# Nanobody substitutions against a Rahnella tail fiber assembly protein

Target, the Rahnella tail fiber assembly protein (possibly a single domain): MKIQSYGPFTVRNKLTDEELTLAQNHGIVFIEDTHGNDWYQLQKRFSKDTLKIVYEESNGLIISASHDASTLWPQSFCITELKEFTDNFTLPVSGGNWTFDGNKIVARVYTPLENQEIADEKKRELLDKATNIITPLQDAKELAMASEDELVTLKDWMIFRILVNRIDTSTAPDITWPEIPA

Starting nanobody, numbered sequentially rather than by an antibody scheme: QVQLVESGGGLVQAGGSLRLSCAVSGRILFIGLMGWFRQAPGKEREFVATILWDSGLTLYADSVKGRFTISRDTAKNMVFLQMNSLKIEDTALYYCAVQGAGGPIGMNDPNFMQYWGQGTQVTVSS

Folding the sequences together gives this model.
Amino acid sequence: MKIQSYGPFTVRNKLTDEELTLAQNHGIVFIEDTHGNDWYQLQKRFSKDTLKIVYEESNGLIISASHDASTLWPQSFCITELKEFTDNFTLPVSGGNWTFDGNKIVARVYTPLENQEIADEKKRELLDKATNIITPLQDAKELAMASEDELVTLKDWMIFRILVNRIDTSTAPDITWPEIPA
Amino acid sequence: QVQLVESGGGLVQAGGSLRLSCAVSGRILFIGLMGWFRQAPGKEREFVATILWDSGLTLYADSVKGRFTISRDTAKNMVFLQMNSLKIEDTALYYCAVQGAGGPIGMNDPNFMQYWGQGTQVTVSS
Repeated sequence: MKIQSYGPFTVRNKLTDEELTLAQNHGIVFIEDTHGNDWYQLQKRFSKDTLKIVYEESNGLIISASHDASTLWPQSFCITELKEFTDNFTLPVSGGNWTFDGNKIVARVYTPLENQEIADEKKRELLDKATNIITPLQDAKELAMASEDELVTLKDWMIFRILVNRIDTSTAPDITWPEIPA
Repeated sequence: QVQLVESGGGLVQAGGSLRLSCAVSGRILFIGLMGWFRQAPGKEREFVATILWDSGLTLYADSVKGRFTISRDTAKNMVFLQMNSLKIEDTALYYCAVQGAGGPIGMNDPNFMQYWGQGTQVTVSS
């Protein structure tokens, strides 16, 4: 089956009188693909049973996906609809983990540098989170105001922060992240 | 997780100026629209100014036209609001907002905005 794709979409400035009223009163933006297909009209032509995917033309990166096209905004991207997709794929799309190869959804292949950058960001976020939790608990301990439960929580998060700090992100994606304390 | 961080609010005399900034942090795949809304005590959140991310097209509320200027830095994922000739009526909590890929863009409608900041207070005194 031939897969029909549309896009990339760009802002359309040539508006009917009704469209101009919507734009002026509500700031509604209109977009069209390279063949002049209006997005609001085009979405009515999709099947309700298919998954619509919004993707970057140059590399296939999937930006968003939904079974309901009206929840998607393909400006600067392409869109297509798929009847079947891999069991591993899950909604909502986040983190840029999926690409479209022209036929199907596939897992994105990251370079070693990209893998390390993702791991560095995660490490920083986990360290910041731990510090934000630890700091007030340490204050409570120093002032003899900490409950027994707070002291246990403090110790668990301090251990977590030590373990995260020791992670070597150059080994990404082969990293075992410590479990986040309860 | 996408976070919006506003700064630049404060107390200013009527006729004065302030410049607000907002930065997007976290992993956002697409920005369609960014801008500013405000909420005075006891009132609904209202549109101030927005900018289409790709084209730079702007829209302003009538009450701020000629006094406020929105601009963007696409490299840093930042938006700015230069507020000149401030009036007592401009006193409000100013929110940064972003519309990403999650539905149609309405440049002046807060209900279309996907992400919101915590707000920065602007207080204009006589």

All structures and binding effects here are computed, not measured.

## 1. p.Gly103Leu

Under p.Gly103Leu, the interface is predicted to become much stronger. The starting nanobody has no reliable placement on the target, whereas this candidate settles with Leu103, in CDR3, just grazing target Thr71 and Trp73. That is little contact for so large a gain, so replacing a flexible glycine may mainly help shape the loop. This becomes the reference.

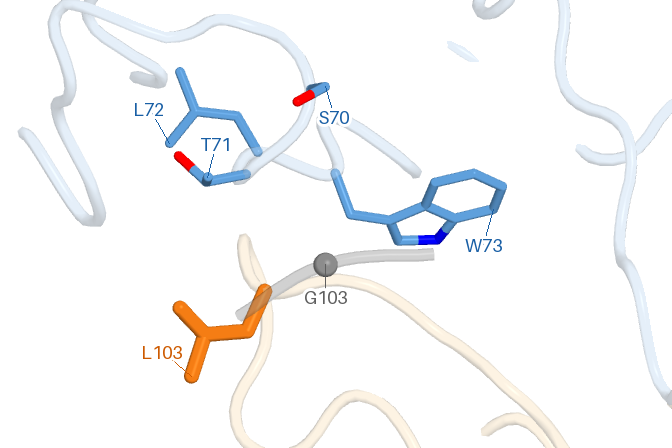
p.Gly103Leu beside target Thr71, Leu72 and Trp73, with the old side chain gray, the new one orange and target residues blue. Throughout, dashed lines are the polar contacts of just the one model drawn; the text follows the consensus of the predictions, so the two can differ.

## 2. p.Ile105Val

The predicted affinity with p.Ile105Val roughly equals that of the reference. In CDR3, Ile105 rests against target Trp73, and valine keeps that contact while adding target Val29. Binder Arg27 and Ser55 also pick up target Gly95 and Val11, respectively, without net benefit. Either branched hydrophobe seems adequate, and Ile105 stays.

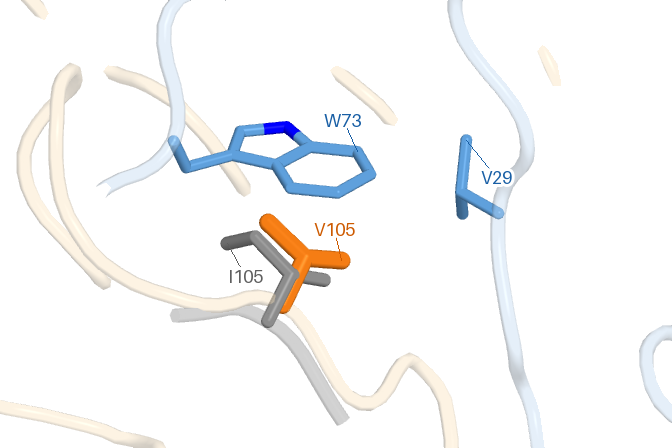
p.Ile105Val with target Val29 and Trp73.

## 3. p.Leu52Arg

Quick pass on p.Leu52Arg: it seems to hurt predicted binding badly. Leu52, in CDR2, lies against target Val29, and with arginine the nanobody no longer docks convincingly. A long, charged side chain is probably a poor partner for this nonpolar spot.

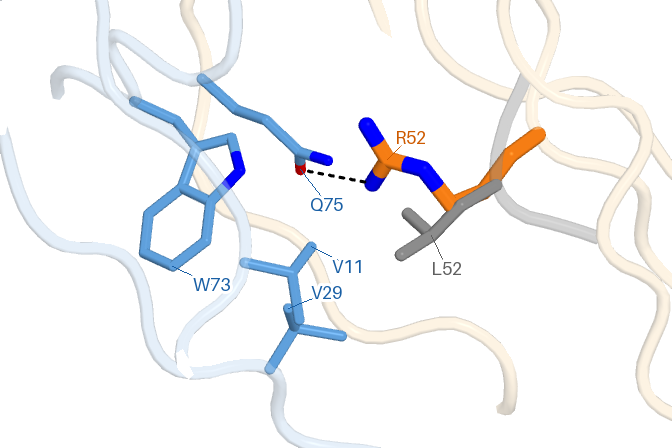
p.Leu52Arg with target Val11, Val29, Trp73 and Gln75.

## 4. p.Leu29Gln + p.Asn108Leu

Against the target, p.Leu29Gln + p.Asn108Leu is predicted to perform worse than the reference. Binder Leu29, in CDR1, sits against target Ile63 and Gly96, while glutamine only brushes Gly96. In CDR3, Leu108 keeps asparagine's contact with target His26 and adds target Gly27, but cannot make its hydrogen bond to the target's Asn25 backbone. Either loss could be responsible.

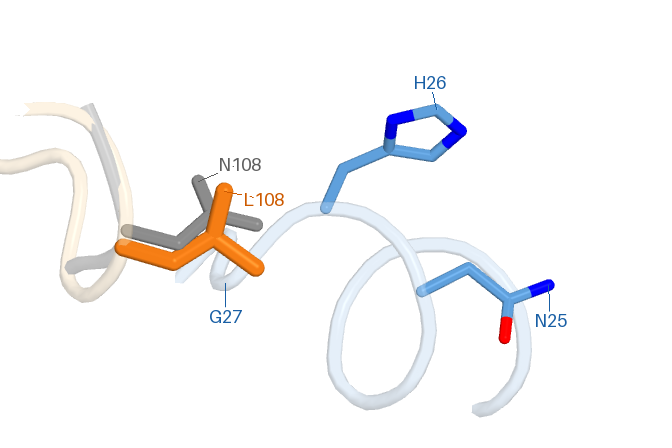
p.Asn108Leu with target Asn25, His26 and Gly27.

## 5. p.Leu52Asp + p.Ile105Val

With p.Leu52Asp + p.Ile105Val, the modelled interface becomes weaker. Asp52 trades leucine's contact with target Val29 for a hydrogen bond to target Gln75, while Val105 stays on target Trp73. Since the valine was neutral alone, aspartate is the likelier cause. Both charges have now fared poorly at 52, perhaps because shielding them from water is costly.

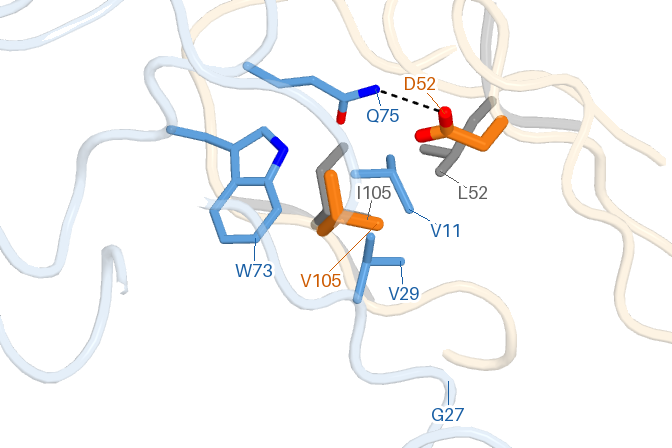
p.Leu52Asp + p.Ile105Val with target Val11, Val29, Trp73 and Gln75.

## 6. p.Phe30His

The computed affinity with p.Phe30His about matches the reference's. Phe30, in CDR1, spans target Ile63 and Phe77, and histidine holds only Phe77. A smaller, more polar ring apparently covers enough surface, but offers no reason to replace Phe30.

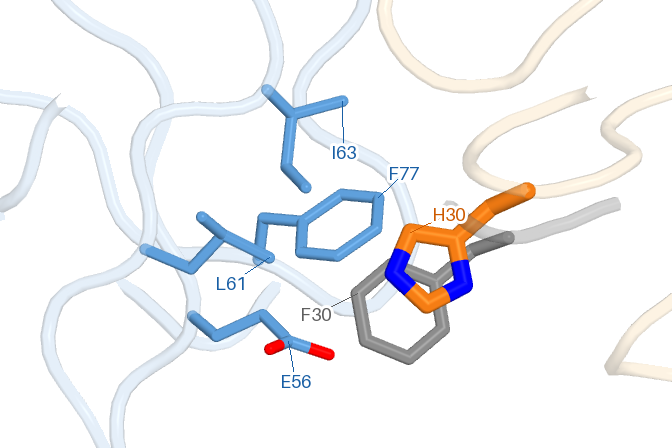
p.Phe30His with target Glu56, Leu61, Ile63 and Phe77.

## 7. p.Met107Phe

A first look at p.Met107Phe suggests severe harm to predicted binding. Met107, in CDR3, forms a backbone-to-backbone hydrogen bond with target Gly27 and lies against that residue and target Val29. Phenylalanine leaves no trustworthy pose, possibly because a rigid ring cannot follow the path of a slender, flexible methionine.

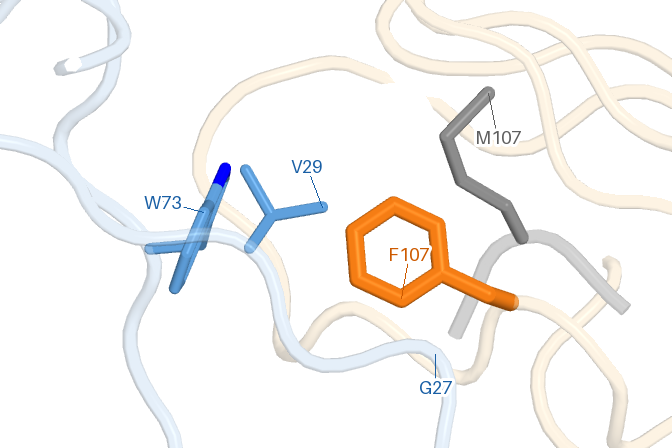
p.Met107Phe with target Gly27, Val29 and Trp73.

## 8. p.Leu29Phe

The p.Leu29Phe variant is expected to bind less well than the reference. Leucine's contacts with target Ile63 and Gly96 vanish, and the ring finds no lasting replacement. Neighboring binder Phe30 also leaves target Phe77, although binder Arg27 reaches target Ile118. Hydrophobicity alone seems insufficient here without a suitable shape.

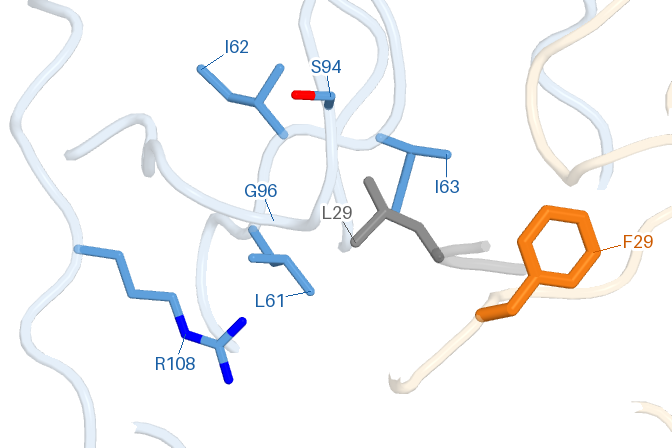
p.Leu29Phe with target Leu61, Ile62, Ile63 and Gly96.

## 9. p.Ala101Phe

Under p.Ala101Phe, the interface is predicted to become far weaker. Ala101, in CDR3, nestles against target Phe77, and the candidate has no dependable bound arrangement. Pairing two aromatic rings may sound attractive, but a space that suits a methyl group probably cannot take a ring.

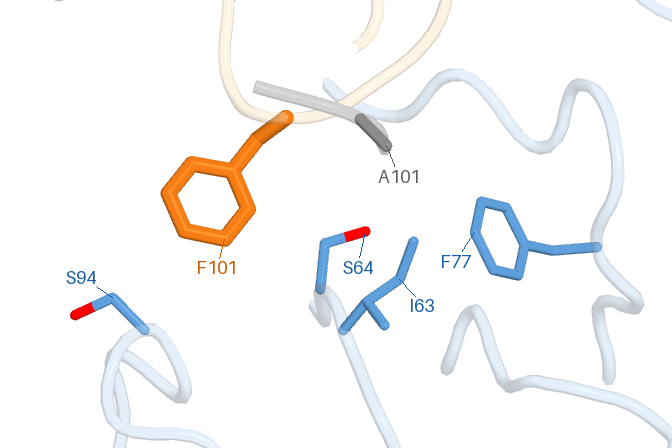
p.Ala101Phe laid onto the reference's pose, with target Ile63, Ser64 and Phe77.

## 10. p.Leu59Ser

The predicted affinity conferred by p.Leu59Ser trails that of the reference. Leu59, in CDR2, only skims target Ala23, Gln24 and Gly27, and serine makes no consistent contact. Binder Asn108 also loses its hold on target Asn25 and His26. Bulk at 59 may help seat this edge of the interface, so Leu59 stays.

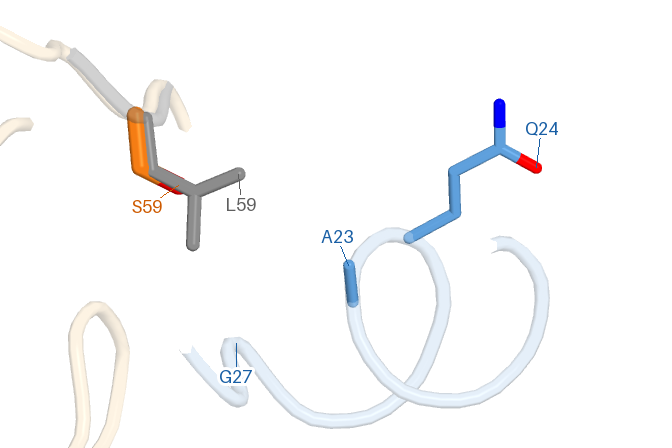
p.Leu59Ser with target Ala23, Gln24 and Gly27.

## 11. p.Phe30Asn

Quick pass on p.Phe30Asn: it seems to lower predicted binding. Where phenylalanine presses on target Ile63 and Phe77, asparagine hardly reaches either. Histidine was tolerated, so the trouble is probably being both small and polar beside a greasy patch.

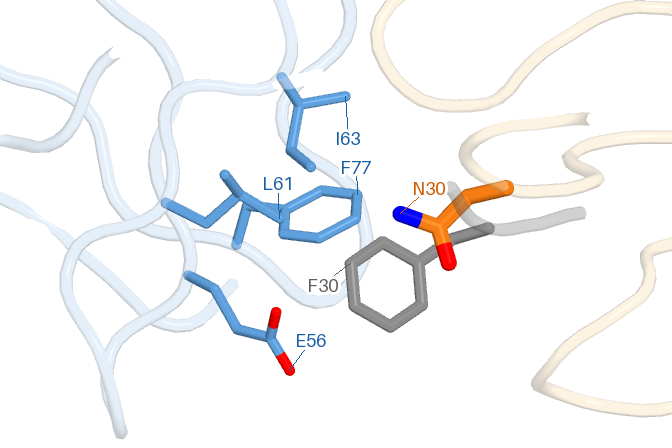
p.Phe30Asn with target Glu56, Leu61, Ile63 and Phe77.

## 12. p.Gly106Ile

Against the target, p.Gly106Ile is predicted to outperform the reference. Gly106, in CDR3, makes only glancing contact with target Gly27, while isoleucine lies firmly against Gly27 and Ile28. Binder Ser55 also gains target Val11. The new side chain plausibly buries unused nonpolar surface and may stiffen the loop. The reference now carries p.Gly103Leu + p.Gly106Ile.

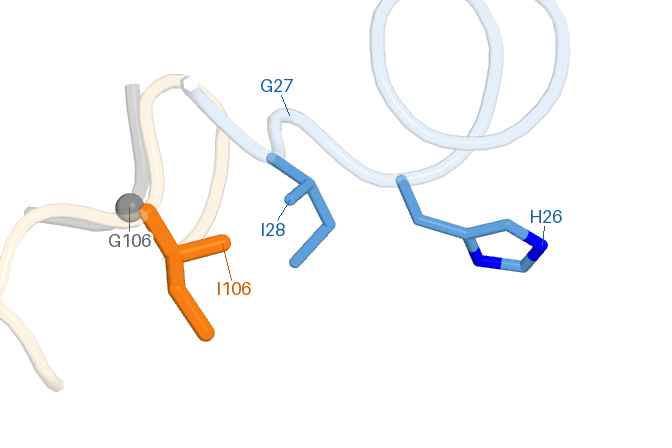
p.Gly106Ile with target His26, Gly27 and Ile28.

## 13. p.Leu103Arg

With p.Leu103Arg, the modelled interface is neither stronger nor weaker. Leucine grazes target Trp73, and arginine grazes both Trp73 and Thr71. Elsewhere, binder Leu29 gains target Gly96 and binder Ser55 loses target Val11. That such different side chains tie supports the idea that the early gain came from replacing glycine. Leu103 stays.

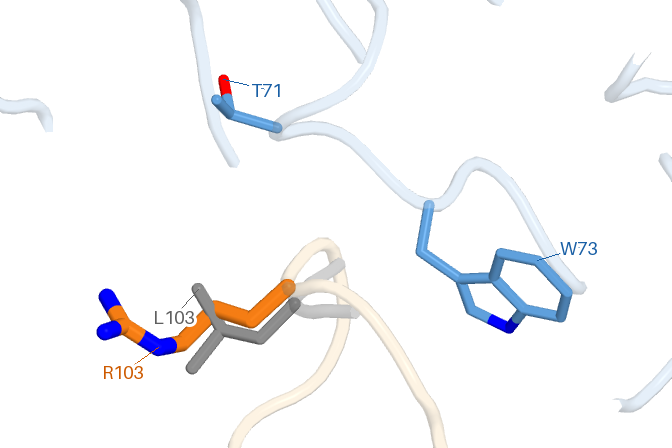
p.Leu103Arg with target Thr71 and Trp73.

## 14. p.Phe30Leu

The expected affinity with p.Phe30Leu is about level with the reference's. Like histidine, leucine keeps target Phe77 and gives up Ile63, and binder Ser55 again leaves target Val11. Position 30 apparently needs enough bulk to cover nonpolar surface, aromatic or not. Phe30 is retained.

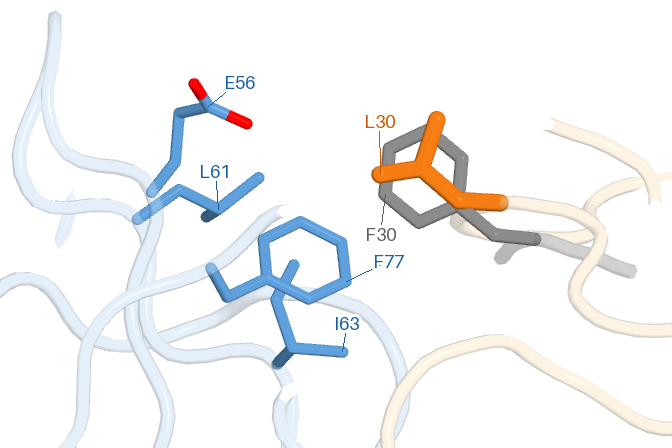
p.Phe30Leu with target Glu56, Leu61, Ile63 and Phe77.

## 15. p.Met107Ile

At a glance, p.Met107Ile seems to cut predicted binding sharply. The local contacts don't explain it, since isoleucine keeps the backbone bond to target Gly27 and still touches Gly27 and Val29. However, binder Asn108 loses target Asn25 and His26, and binder Ser55 loses target Val11. Branching near the backbone may disturb the loop, which, alongside the phenylalanine result, suggests a need for an unbranched, flexible chain.

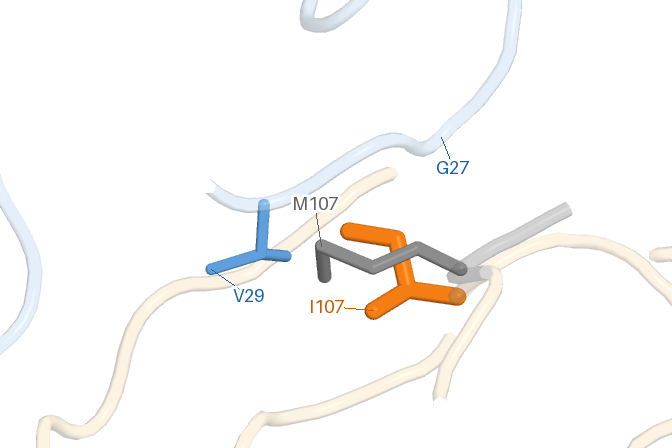
p.Met107Ile with target Gly27 and Val29.

## 16. p.Leu59Tyr + p.Pro104Ala

The p.Leu59Tyr + p.Pro104Ala variant is predicted to bind better than the reference. Tyr59 keeps leucine's contact with target Gln24, adds target Gly27, and hydrogen-bonds to the target backbone at Gln24, His26 and Gly27. In CDR3, Ala104 rests on target Thr71 as proline did, and adds a backbone-to-backbone hydrogen bond there, plausibly using the NH that proline lacks.

Binder Leu57 and Ile105 gain target Val29, and binder Leu29 gains target Gly96. Meanwhile, binder Phe30, Ser55 and Asn108 lose their links to target Phe77, Val11 and Asn25, respectively. Neither substitution is tested alone, so the credit cannot be divided. Both are kept.

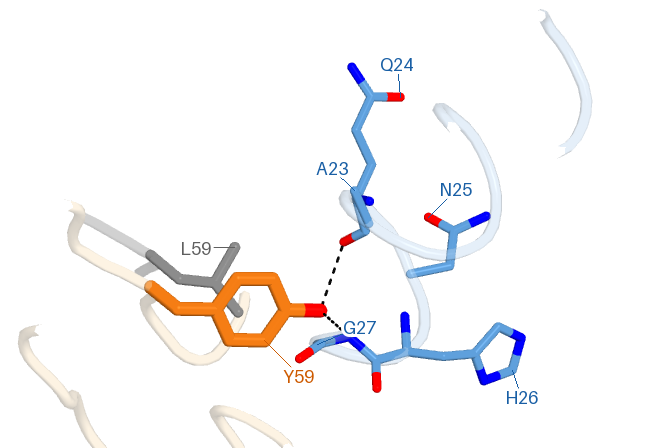
p.Leu59Tyr with target Gln24, Asn25, His26 and Gly27.

## What the predictions favor

The best design is p.Leu59Tyr + p.Gly103Leu + p.Pro104Ala + p.Gly106Ile, with a confidently modelled interface and far better predicted binding than the start.

Final sequence: QVQLVESGGGLVQAGGSLRLSCAVSGRILFIGLMGWFRQAPGKEREFVATILWDSGLTYYADSVKGRFTISRDTAKNMVFLQMNSLKIEDTALYYCAVQGAGLAIIMNDPNFMQYWGQGTQVTVSS

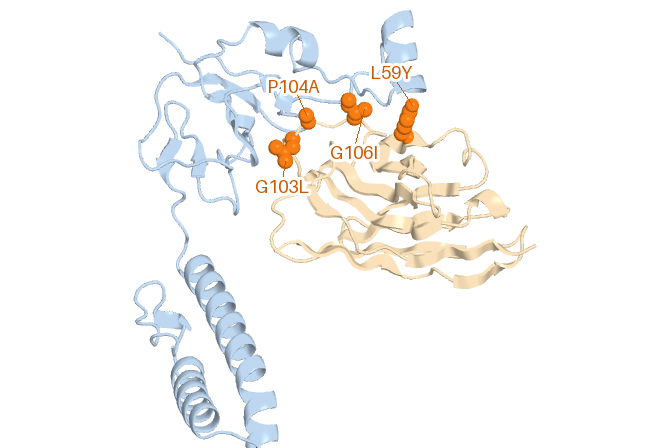
The final complex, with the target pale blue, the binder pale orange and side chains that differ from the start as orange spheres.

CDR3 carries much of the interface, bonding backbone to backbone through Gly102, Ala104 and Met107 with target Trp73, Thr71 and Gly27, respectively. The predictions favor a small residue at binder 101 against target Phe77, leucine or arginine over glycine at 103, isoleucine or valine at 105, isoleucine at 106 against target Ile28, and methionine at 107.

In CDR1, they favor Leu29 against target Leu61, Ile63 and Gly96, with phenylalanine, leucine or histidine at 30. In CDR2, they favor Leu52, which ends up against target Gln75, and Tyr59, tested only together with Ala104. Binder Arg27 forms a salt bridge with target Glu121, and binder Asp54 hydrogen-bonds to target Ser76, though neither is varied.

The predictions argue against charge at binder 52, phenylalanine at 29, 101 or 107, isoleucine at 107, and small polar side chains at 30 or 59.